# Side chains at the interface of a minibinder and a cupin protein

The target, a cupin domain-containing protein from Enterobacteriaceae: MKTSTHLFTRKSTECPDLATTFLDGSSRNAVILHSSAIGIGTYNPGWRWSLHAGTMTGKPSERHVGYIISGEMMVRDSDGNENLVHAGEAFEVAENHDAWVVGDTPCVALDFIHLLR

The starting minibinder, 84 residues long: SDEFVEELLREMDEAVEEAEDEGLEEIMEDYVEQAYRLAGIIREAEESGAFAGDEEKRENYERALRETVELFRSMIRILEDYRN

Predicted structure:
């Protein structure tokens, strides 16, 4: 099997490799780079992972690394501790968390996935 | 509609048969499971009348299923491309 090496890769989330519509109409676009994938999501007021995303997969949430561009996101970890994440903040939460948009302001957030290559 | 769901599930099954890389088997199983789960959710909502008067909800659910099938196909193409 030949292994290709990419010295430089560029993609736009406006032309995503992967697009997801959650059950409430929130959305996420992702691009798959060489060593990482990057998603950007627009999460509507009332969006909740356990209701609108987890229902689709039937599986618990996975460890997540995120960055909030605008708005806010409440994250509840597997111990039940809730942490409000604000615009400009990066966060990481272990598997089996829940998350939801608080208030009536949409949350725009990045997420980062390391690809095992 | 039931025809919409059946067509998407057929597209999913065909993509699974076309995949050549055994290293993708677990990923394929996850997306297949999600597609069938969403299909079941849509069918149950149709039968119970949950979409009555709420076409936006129907469109969101159906788009989620279509995107699951498209995501699966795109993921396979991208990952196979990276191996070449």
């Amino acid at each position: 099997m030949k292994t290709s090496t990419h010295l430089f890769t560029r993609k736009s989330t406006e032309c995503p490799d992967l697009a997801t519509t959650f059950l409430d109409g929130s959305s996420r676009n992702a691009v798959i780079l060489h060593s990482s994938a990057i998603g950007i999501g627009t999460y509507n007021p009332g969006w909740r992972w356990s209701l609108h995303a987890g229902t689709m997969t039937g599986k618990p949430s996975e460890r997540h690394v995120g960055y909030i561009i605008s708005g806010e996101m409440m994250v509840r970890d597997s111990d039940g501790n809730e942490n409000l994440v604000h615009a400009g903040e990066a966060f990481e939460v272990a598997e089996n968390h829940d998350a939801w948009v608080v208030g009536d302001t949409p949350c725009v957030a990045l997420d980062f996935i390391h690809l095992l290559r | 509609s039931d025809e919409f769901v059946e067509e998407l599930l057929r597209e999913m099954d065909e993509a699974v048969e076309e995949a050549e890389d055994e290293g993708l088997e677990e990923i394929m199983e996850d997306y297949v499971e999600q597609a069938y789960r969403l299909a079941g959710i849509i069918r149950e909502a149709e039968e119970s009348g949950a979409f009555a008067g709420d076409e936006e909800k129907r469109e969101n659910y159906e788009r989620a299923l279509r995107e699951t099938v498209e995501l699966f196909r795109s993921m396979i193409r991208i990952l196979e491309d990276y191996r070449n």

The site centres on a target strand running from D17 to F22. It also takes in L23 to G25, I32 and L33, and a helix and loop spanning T55 to K59. Binder helix 3 lies along the strand, while helix 2 faces target M56 and K59.

All structures and binding changes here come from a model's predictions, and none is measured. Each mutant is compared with the template, the best design so far.

## Helix 3 and the target strand

Binder A64 grazes target T21, L23 and M56. Does A to H at position 64 help or hurt predicted binding?

It hurts badly, and the model cannot place the binder reliably. There is probably too little room here for a ring.

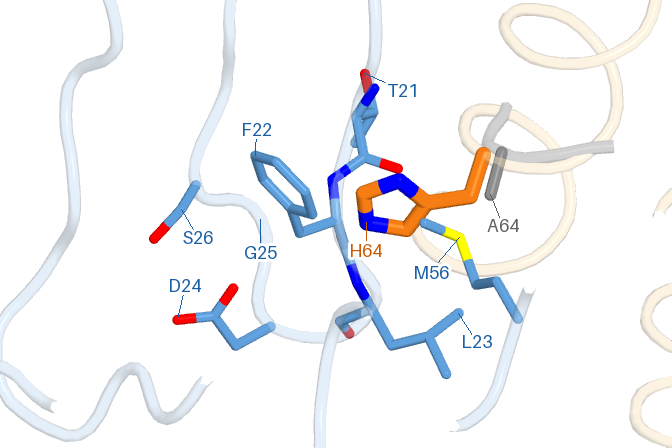
A to H at position 64, overlaid on the template's pose near target T21, L23 and M56, with the old side chain gray, the new one orange and target residues blue. Dashes in these pictures mark polar contacts in a single prediction; the text counts only contacts that most of the models share.

Binder E67 touches target T20 and hydrogen-bonds to the side chain and backbone of T21. Is E to Q at position 67 a predicted upgrade or downgrade?

An upgrade, and this mutant becomes the template. Q67 keeps those bonds and also touches target A19, though binder Y82 loses contact with target I32. A neutral amide may be easier to bury against the strand than a charge.

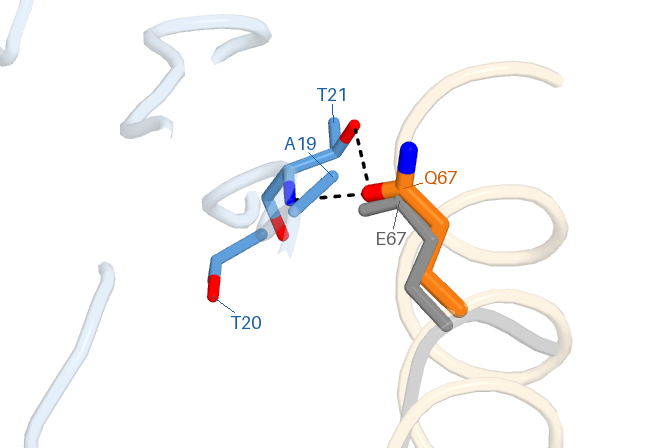
E to Q at position 67, beside target A19, T20 and T21.

Binder E47 has no lasting contact, L71 rests on target L18, and Y82 hydrogen-bonds to the backbone of target L33. Do E to N at position 47, L to N at 71 and Y to F at 82 together damage binding?

They don't; predicted binding improves greatly, and all three are carried forward. N71 still touches target L18 and adds a hydrogen bond to the A19 backbone, F82 lies against target I32 and R117, and N47 stays free. Binder S74 gains a bond to the target's D17 backbone, while binder D30 loses its salt bridge to K59. The new strand bonds plausibly drive the gain, although no substitution is isolated here.

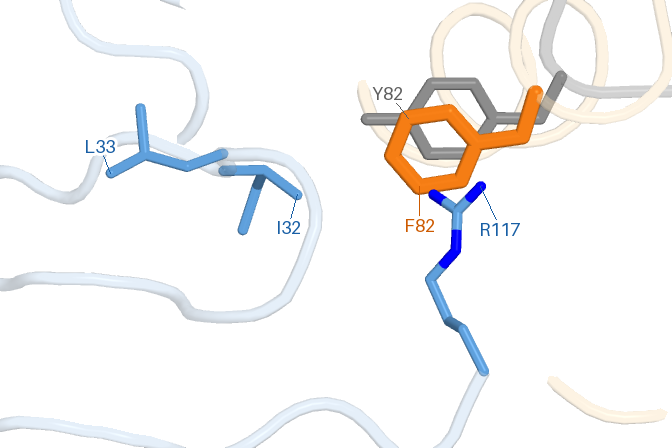
Y to F at position 82, beside target I32, L33 and R117.

Binder L38 rests on target M56, N71 bonds to target A19, and R83 brushes target K2. Consider L to T at position 38, N to W at 71 and R to Q at 83. Do they raise, lower or preserve predicted binding?

They lower it sharply. The binder shifts, W71 touches target L18 without the A19 bond, and binder S74 loses its bond too. T38 only skims target M56, and Q83 makes no lasting contact. Lost hydrogen bonds and thinner packing may both contribute.

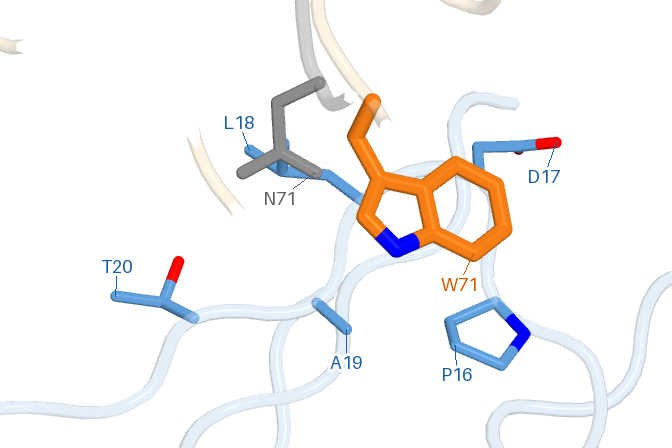
N to W at position 71, beside target P16 to T20.

Binder N71 touches target L18 and bonds to the A19 backbone. Does N to I at position 71, alone, help or hurt?

It hurts predicted binding severely. I71 touches target L18, A19 and T20 in a shifted pose, but its side chain cannot hydrogen-bond. Hydrophobic contact apparently cannot replace the amide's bond.

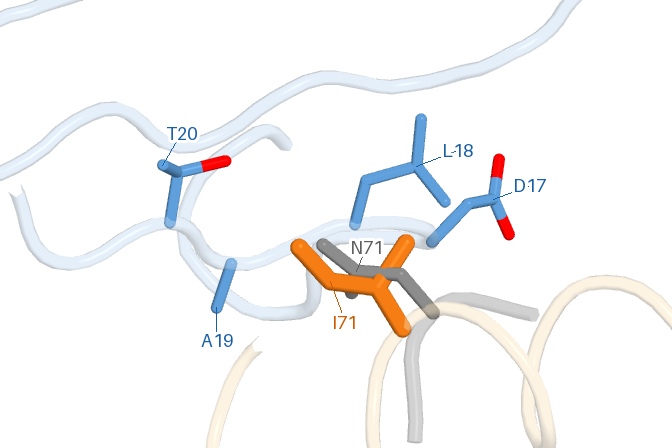
N to I at position 71, beside target D17 to T20.

## Across helices 2 and 3

Binder R37 bonds to the backbone of target T55 and touches G58, while binder N60 sits on target G25 and N71 holds the strand. Is a mutant with R to W at position 37, N to Y at 60 and N to Y at 71 an upgrade or a downgrade?

A large predicted downgrade. The binder docks differently, with W37 against target D17 and I32 and neither tyrosine in steady contact. The blame cannot be assigned to one substitution.

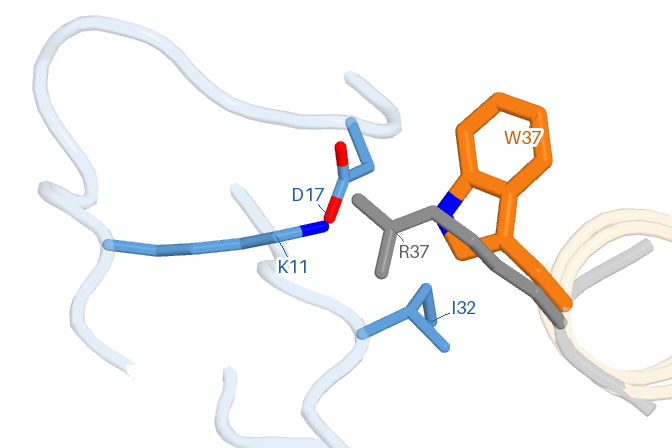
R to W at position 37 near target K11, D17 and I32, with the template overlaid on the mutant's pose.

Binder Y61 leans on target L23, A64 lies close to it, and Q67 bonds to target T21. Do Y to L at position 61, A to W at 64 and Q to Y at 67 damage binding?

They do; predicted binding suffers greatly, and no dependable arrangement emerges. Crowding at 64 would fit the histidine result, though the other substitutions may also matter.

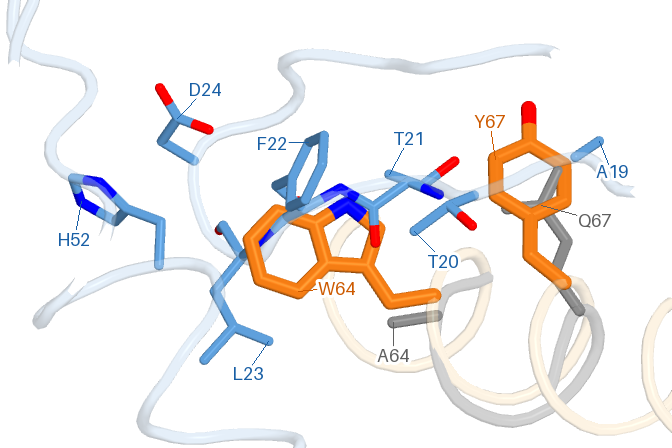
Q to Y at position 67 and A to W at 64, overlaid on the template's pose near target A19 to D24.

Binder N60 touches target G25, D81 has no regular partner, and F82 meets target I32 and R117. Consider N to Y at position 60, D to Q at 81 and F to Q at 82. Does predicted binding rise, fall or hold?

It falls steeply. The binder adopts another pose, in which none of the new residues keeps contact. A ring at 60 may be hard to fit, but this mutant cannot separate the causes.

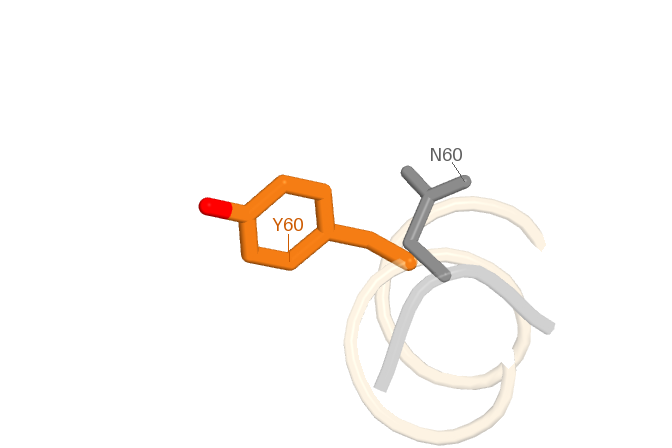
N to Y at position 60, with the template overlaid on the mutant's pose.

Binder Q34 lies against target M56. Does Q to E at position 34 help or hurt predicted binding?

It hurts greatly, leaving the binder's placement uncertain. Since the shape hardly changes, charge is the likely cause: backbone carbonyls at the end of the target helix would be poor neighbours for a carboxylate.

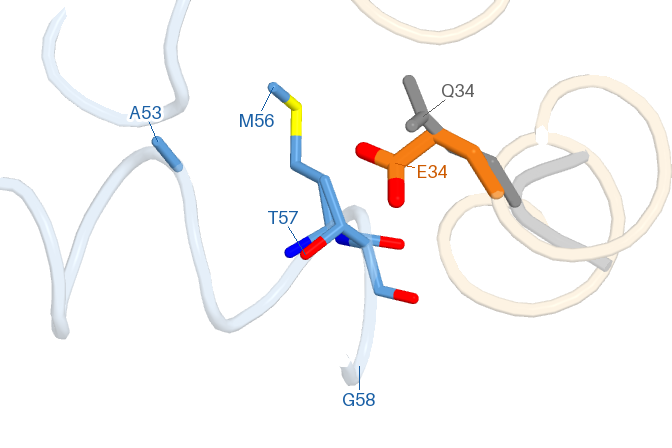
Q to E at position 34, overlaid on the template's pose near target M56, T57 and G58.

Binder N71 and S74 bond to the target strand, and F82 meets target I32 and R117. Is combining N to W at position 71, S to R at 74 and F to E at 82 an upgrade or a downgrade?

A steep predicted downgrade. W71 touches target D17 and L18, and E82 forms a salt bridge with target R117. These gains seem unable to offset the losses: the strand bonds at 71 and 74 vanish, and binder M75 and I78 lose packing.

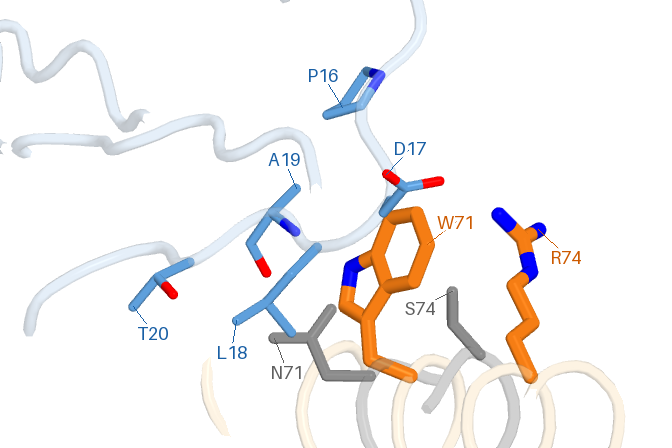
N to W at position 71 and S to R at 74, beside target P16 to T20.

Does Q to H at position 34, replacing the glutamine against target M56, damage binding?

It doesn't; predicted binding is about the same, and the template keeps Q34. H34 and binder R37 now touch target T57, and binder D30 regains its salt bridge to K59. A mostly neutral polar ring seems acceptable where a negative charge is not.

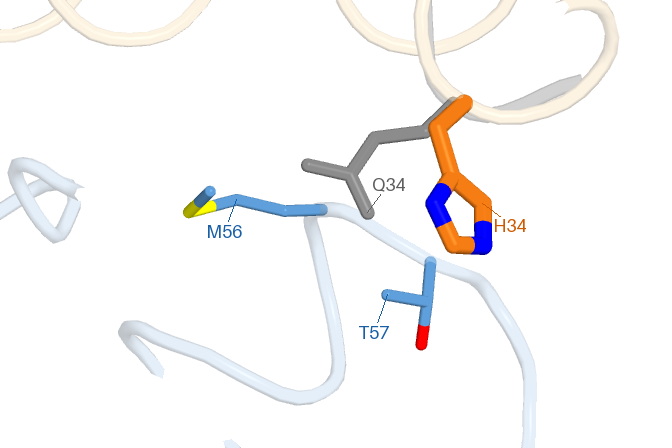
Q to H at position 34, beside target M56 and T57.

## Helix 3 from end to end

Consider N to F at position 60, where the asparagine sits on target G25. Does it raise, lower or preserve predicted binding?

It lowers it greatly. The binder takes a different pose, with no lasting contact from F60. The close approach to the glycine's backbone probably leaves no space for a ring.

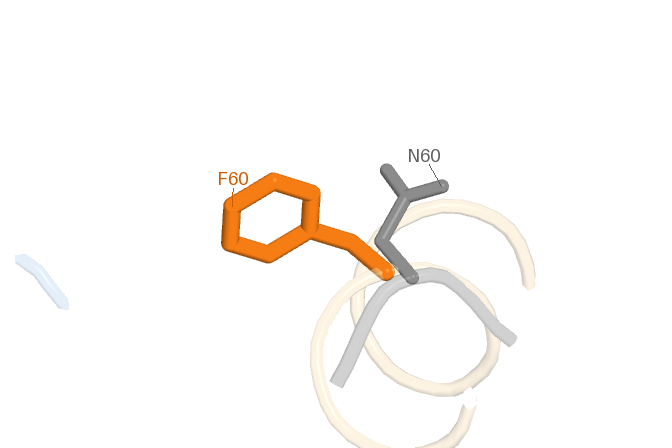
N to F at position 60, with the template overlaid on the mutant's pose.

At that same contact with target G25, does N to Y at position 60 help or hurt on its own?

It hurts predicted binding badly, and the model settles on no trustworthy pose. Bulk again seems responsible, and this substitution could account for the losses in both earlier mutants containing it.

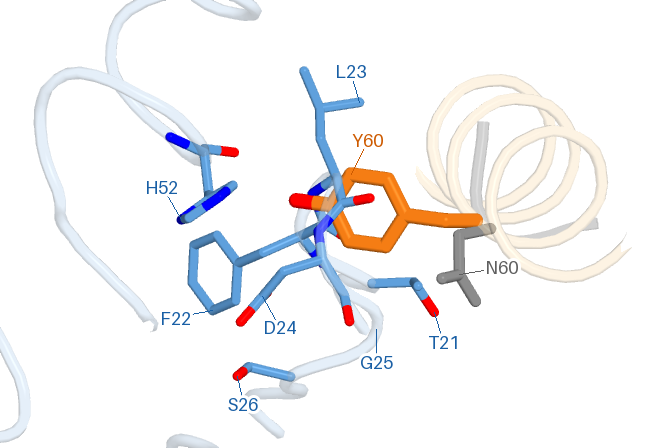
N to Y at position 60, overlaid on the template's pose near target L23, D24 and G25.

The binder's last residue, N84, lies just past helix 3 and touches target K2. Is N to W at position 84 a predicted upgrade or downgrade?

Neither; it is a sideways move, and N84 stays. W84 only brushes target K2, suggesting that this terminus contributes little.

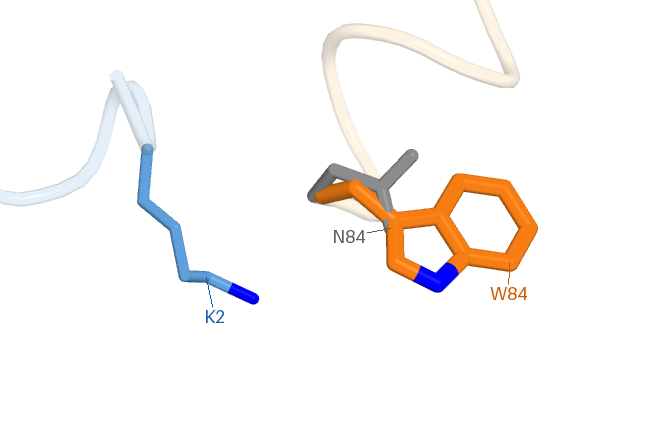
N to W at position 84, beside target K2.

Does N to V at position 71, replacing the side chain that touches target L18 and bonds to A19, damage binding?

It does; predicted binding suffers heavily, with no reliable docking. Like isoleucine, valine is nonpolar and branches near the backbone, so it cannot make the bond and may also suit the helix poorly.

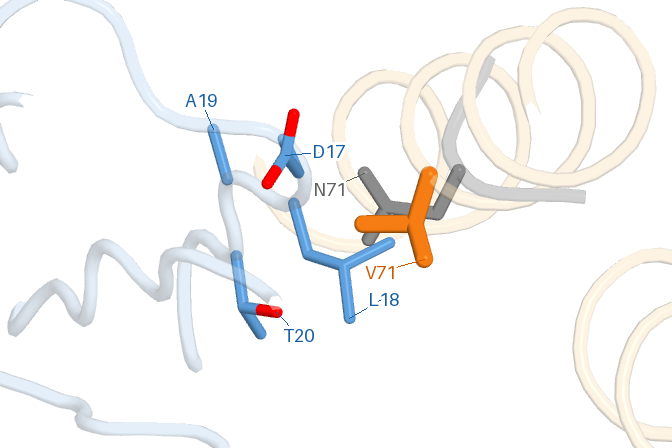
N to V at position 71, overlaid on the template's pose near target D17 to T20.

Binder F82 lies against target I32 and R117. Consider F to Q at position 82 alone. Does it raise, lower or preserve predicted binding?

It raises it, and this mutant becomes the template. Q82 lightly touches target I32 and L33, and the distant salt bridge from binder D30 to target K59 returns. The local contacts do not explain the gain, but it suggests that Q82 was not the problem in the earlier triple mutant.

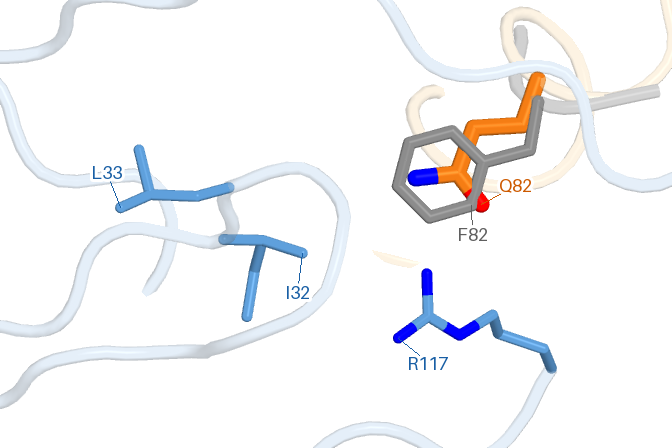
F to Q at position 82, beside target I32, L33 and R117.

Binder Q67 touches target A19 and T20 and hydrogen-bonds to T21. Does Q to I at position 67 help or hurt?

It hurts predicted binding. I67 keeps the packing but loses the bonds to target T21, which suggests that they carry much of this position's value.

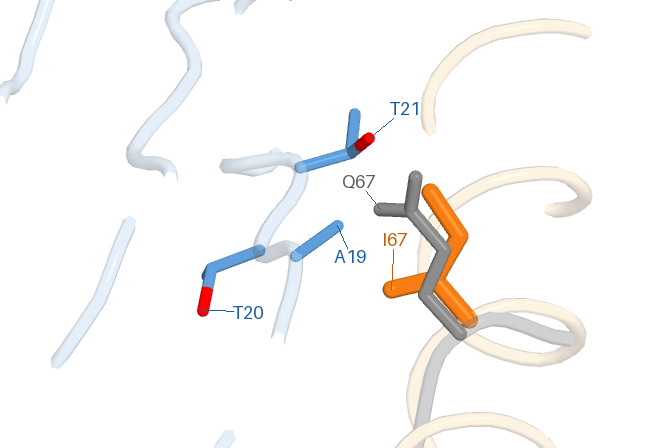
Q to I at position 67, beside target A19, T20 and T21.

## Around target L18, I32 and K59

Binder E33 forms a salt bridge with target K59, N71 bonds to target A19, and I78 rests on target D17 and I32. Do E to D at position 33, N to A at 71 and I to W at 78 make an upgrade or a downgrade?

A predicted downgrade. The shorter D33 loses the salt bridge, A71 touches only target L18, and W78 touches only target I32. Any of these losses could contribute.

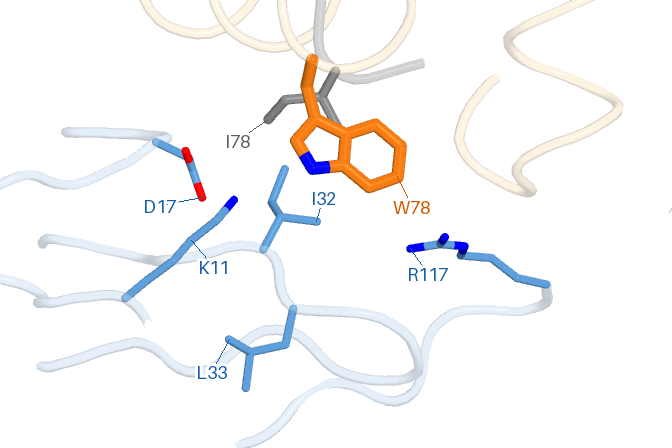
I to W at position 78, near target D17, I32 and L33.

Binder Y31 makes only glancing contact with target L18. Does Y to N at position 31 damage binding?

It does; predicted binding suffers. N31 has no steady contact, and binder M75 loses its hold on target L18 and I32, although binder I41 gains contact with target T55. The tyrosine may work indirectly, by bracing M75.

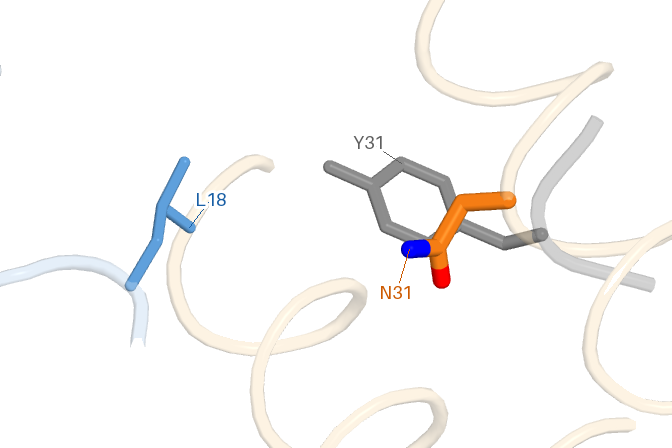
Y to N at position 31, beside target L18.

## The whole interface

The best design carries E to N at position 47, E to Q at 67, L to N at 71 and Y to Q at 82, and is predicted to bind far better than the start, with a confidently modelled interface.

Its sequence: SDEFVEELLREMDEAVEEAEDEGLEEIMEDYVEQAYRLAGIIREAENSGAFAGDEEKRENYERALRQTVENFRSMIRILEDQRN

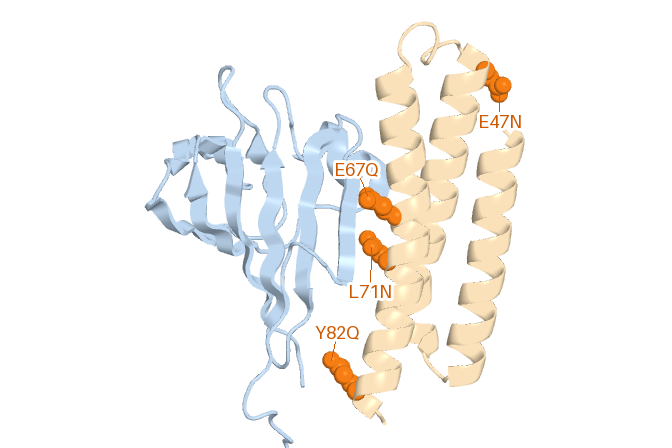
The final complex, with the target pale blue, the binder pale orange and side chains that differ from the start as orange spheres.

What does this target want from a binder?

The predictions favor neutral polar side chains that hydrogen-bond to its strand: binder Q67 to target T21, N71 to target A19, and S74 to target D17. Hydrophobic packing flanks these bonds, with binder M75 and I78 around target L18 and I32, perhaps supported by binder Y31. On helix 2, Q34, R37 and L38 cover target M56, while D30 and E33 pair with target K59.

They also favor a small residue at binder position 64, a compact one at 60, and glutamine over phenylalanine at 82. They disfavor rings at 60 or 64, a negative charge at 34, and hydrophobic replacements for the amides at 67 and 71.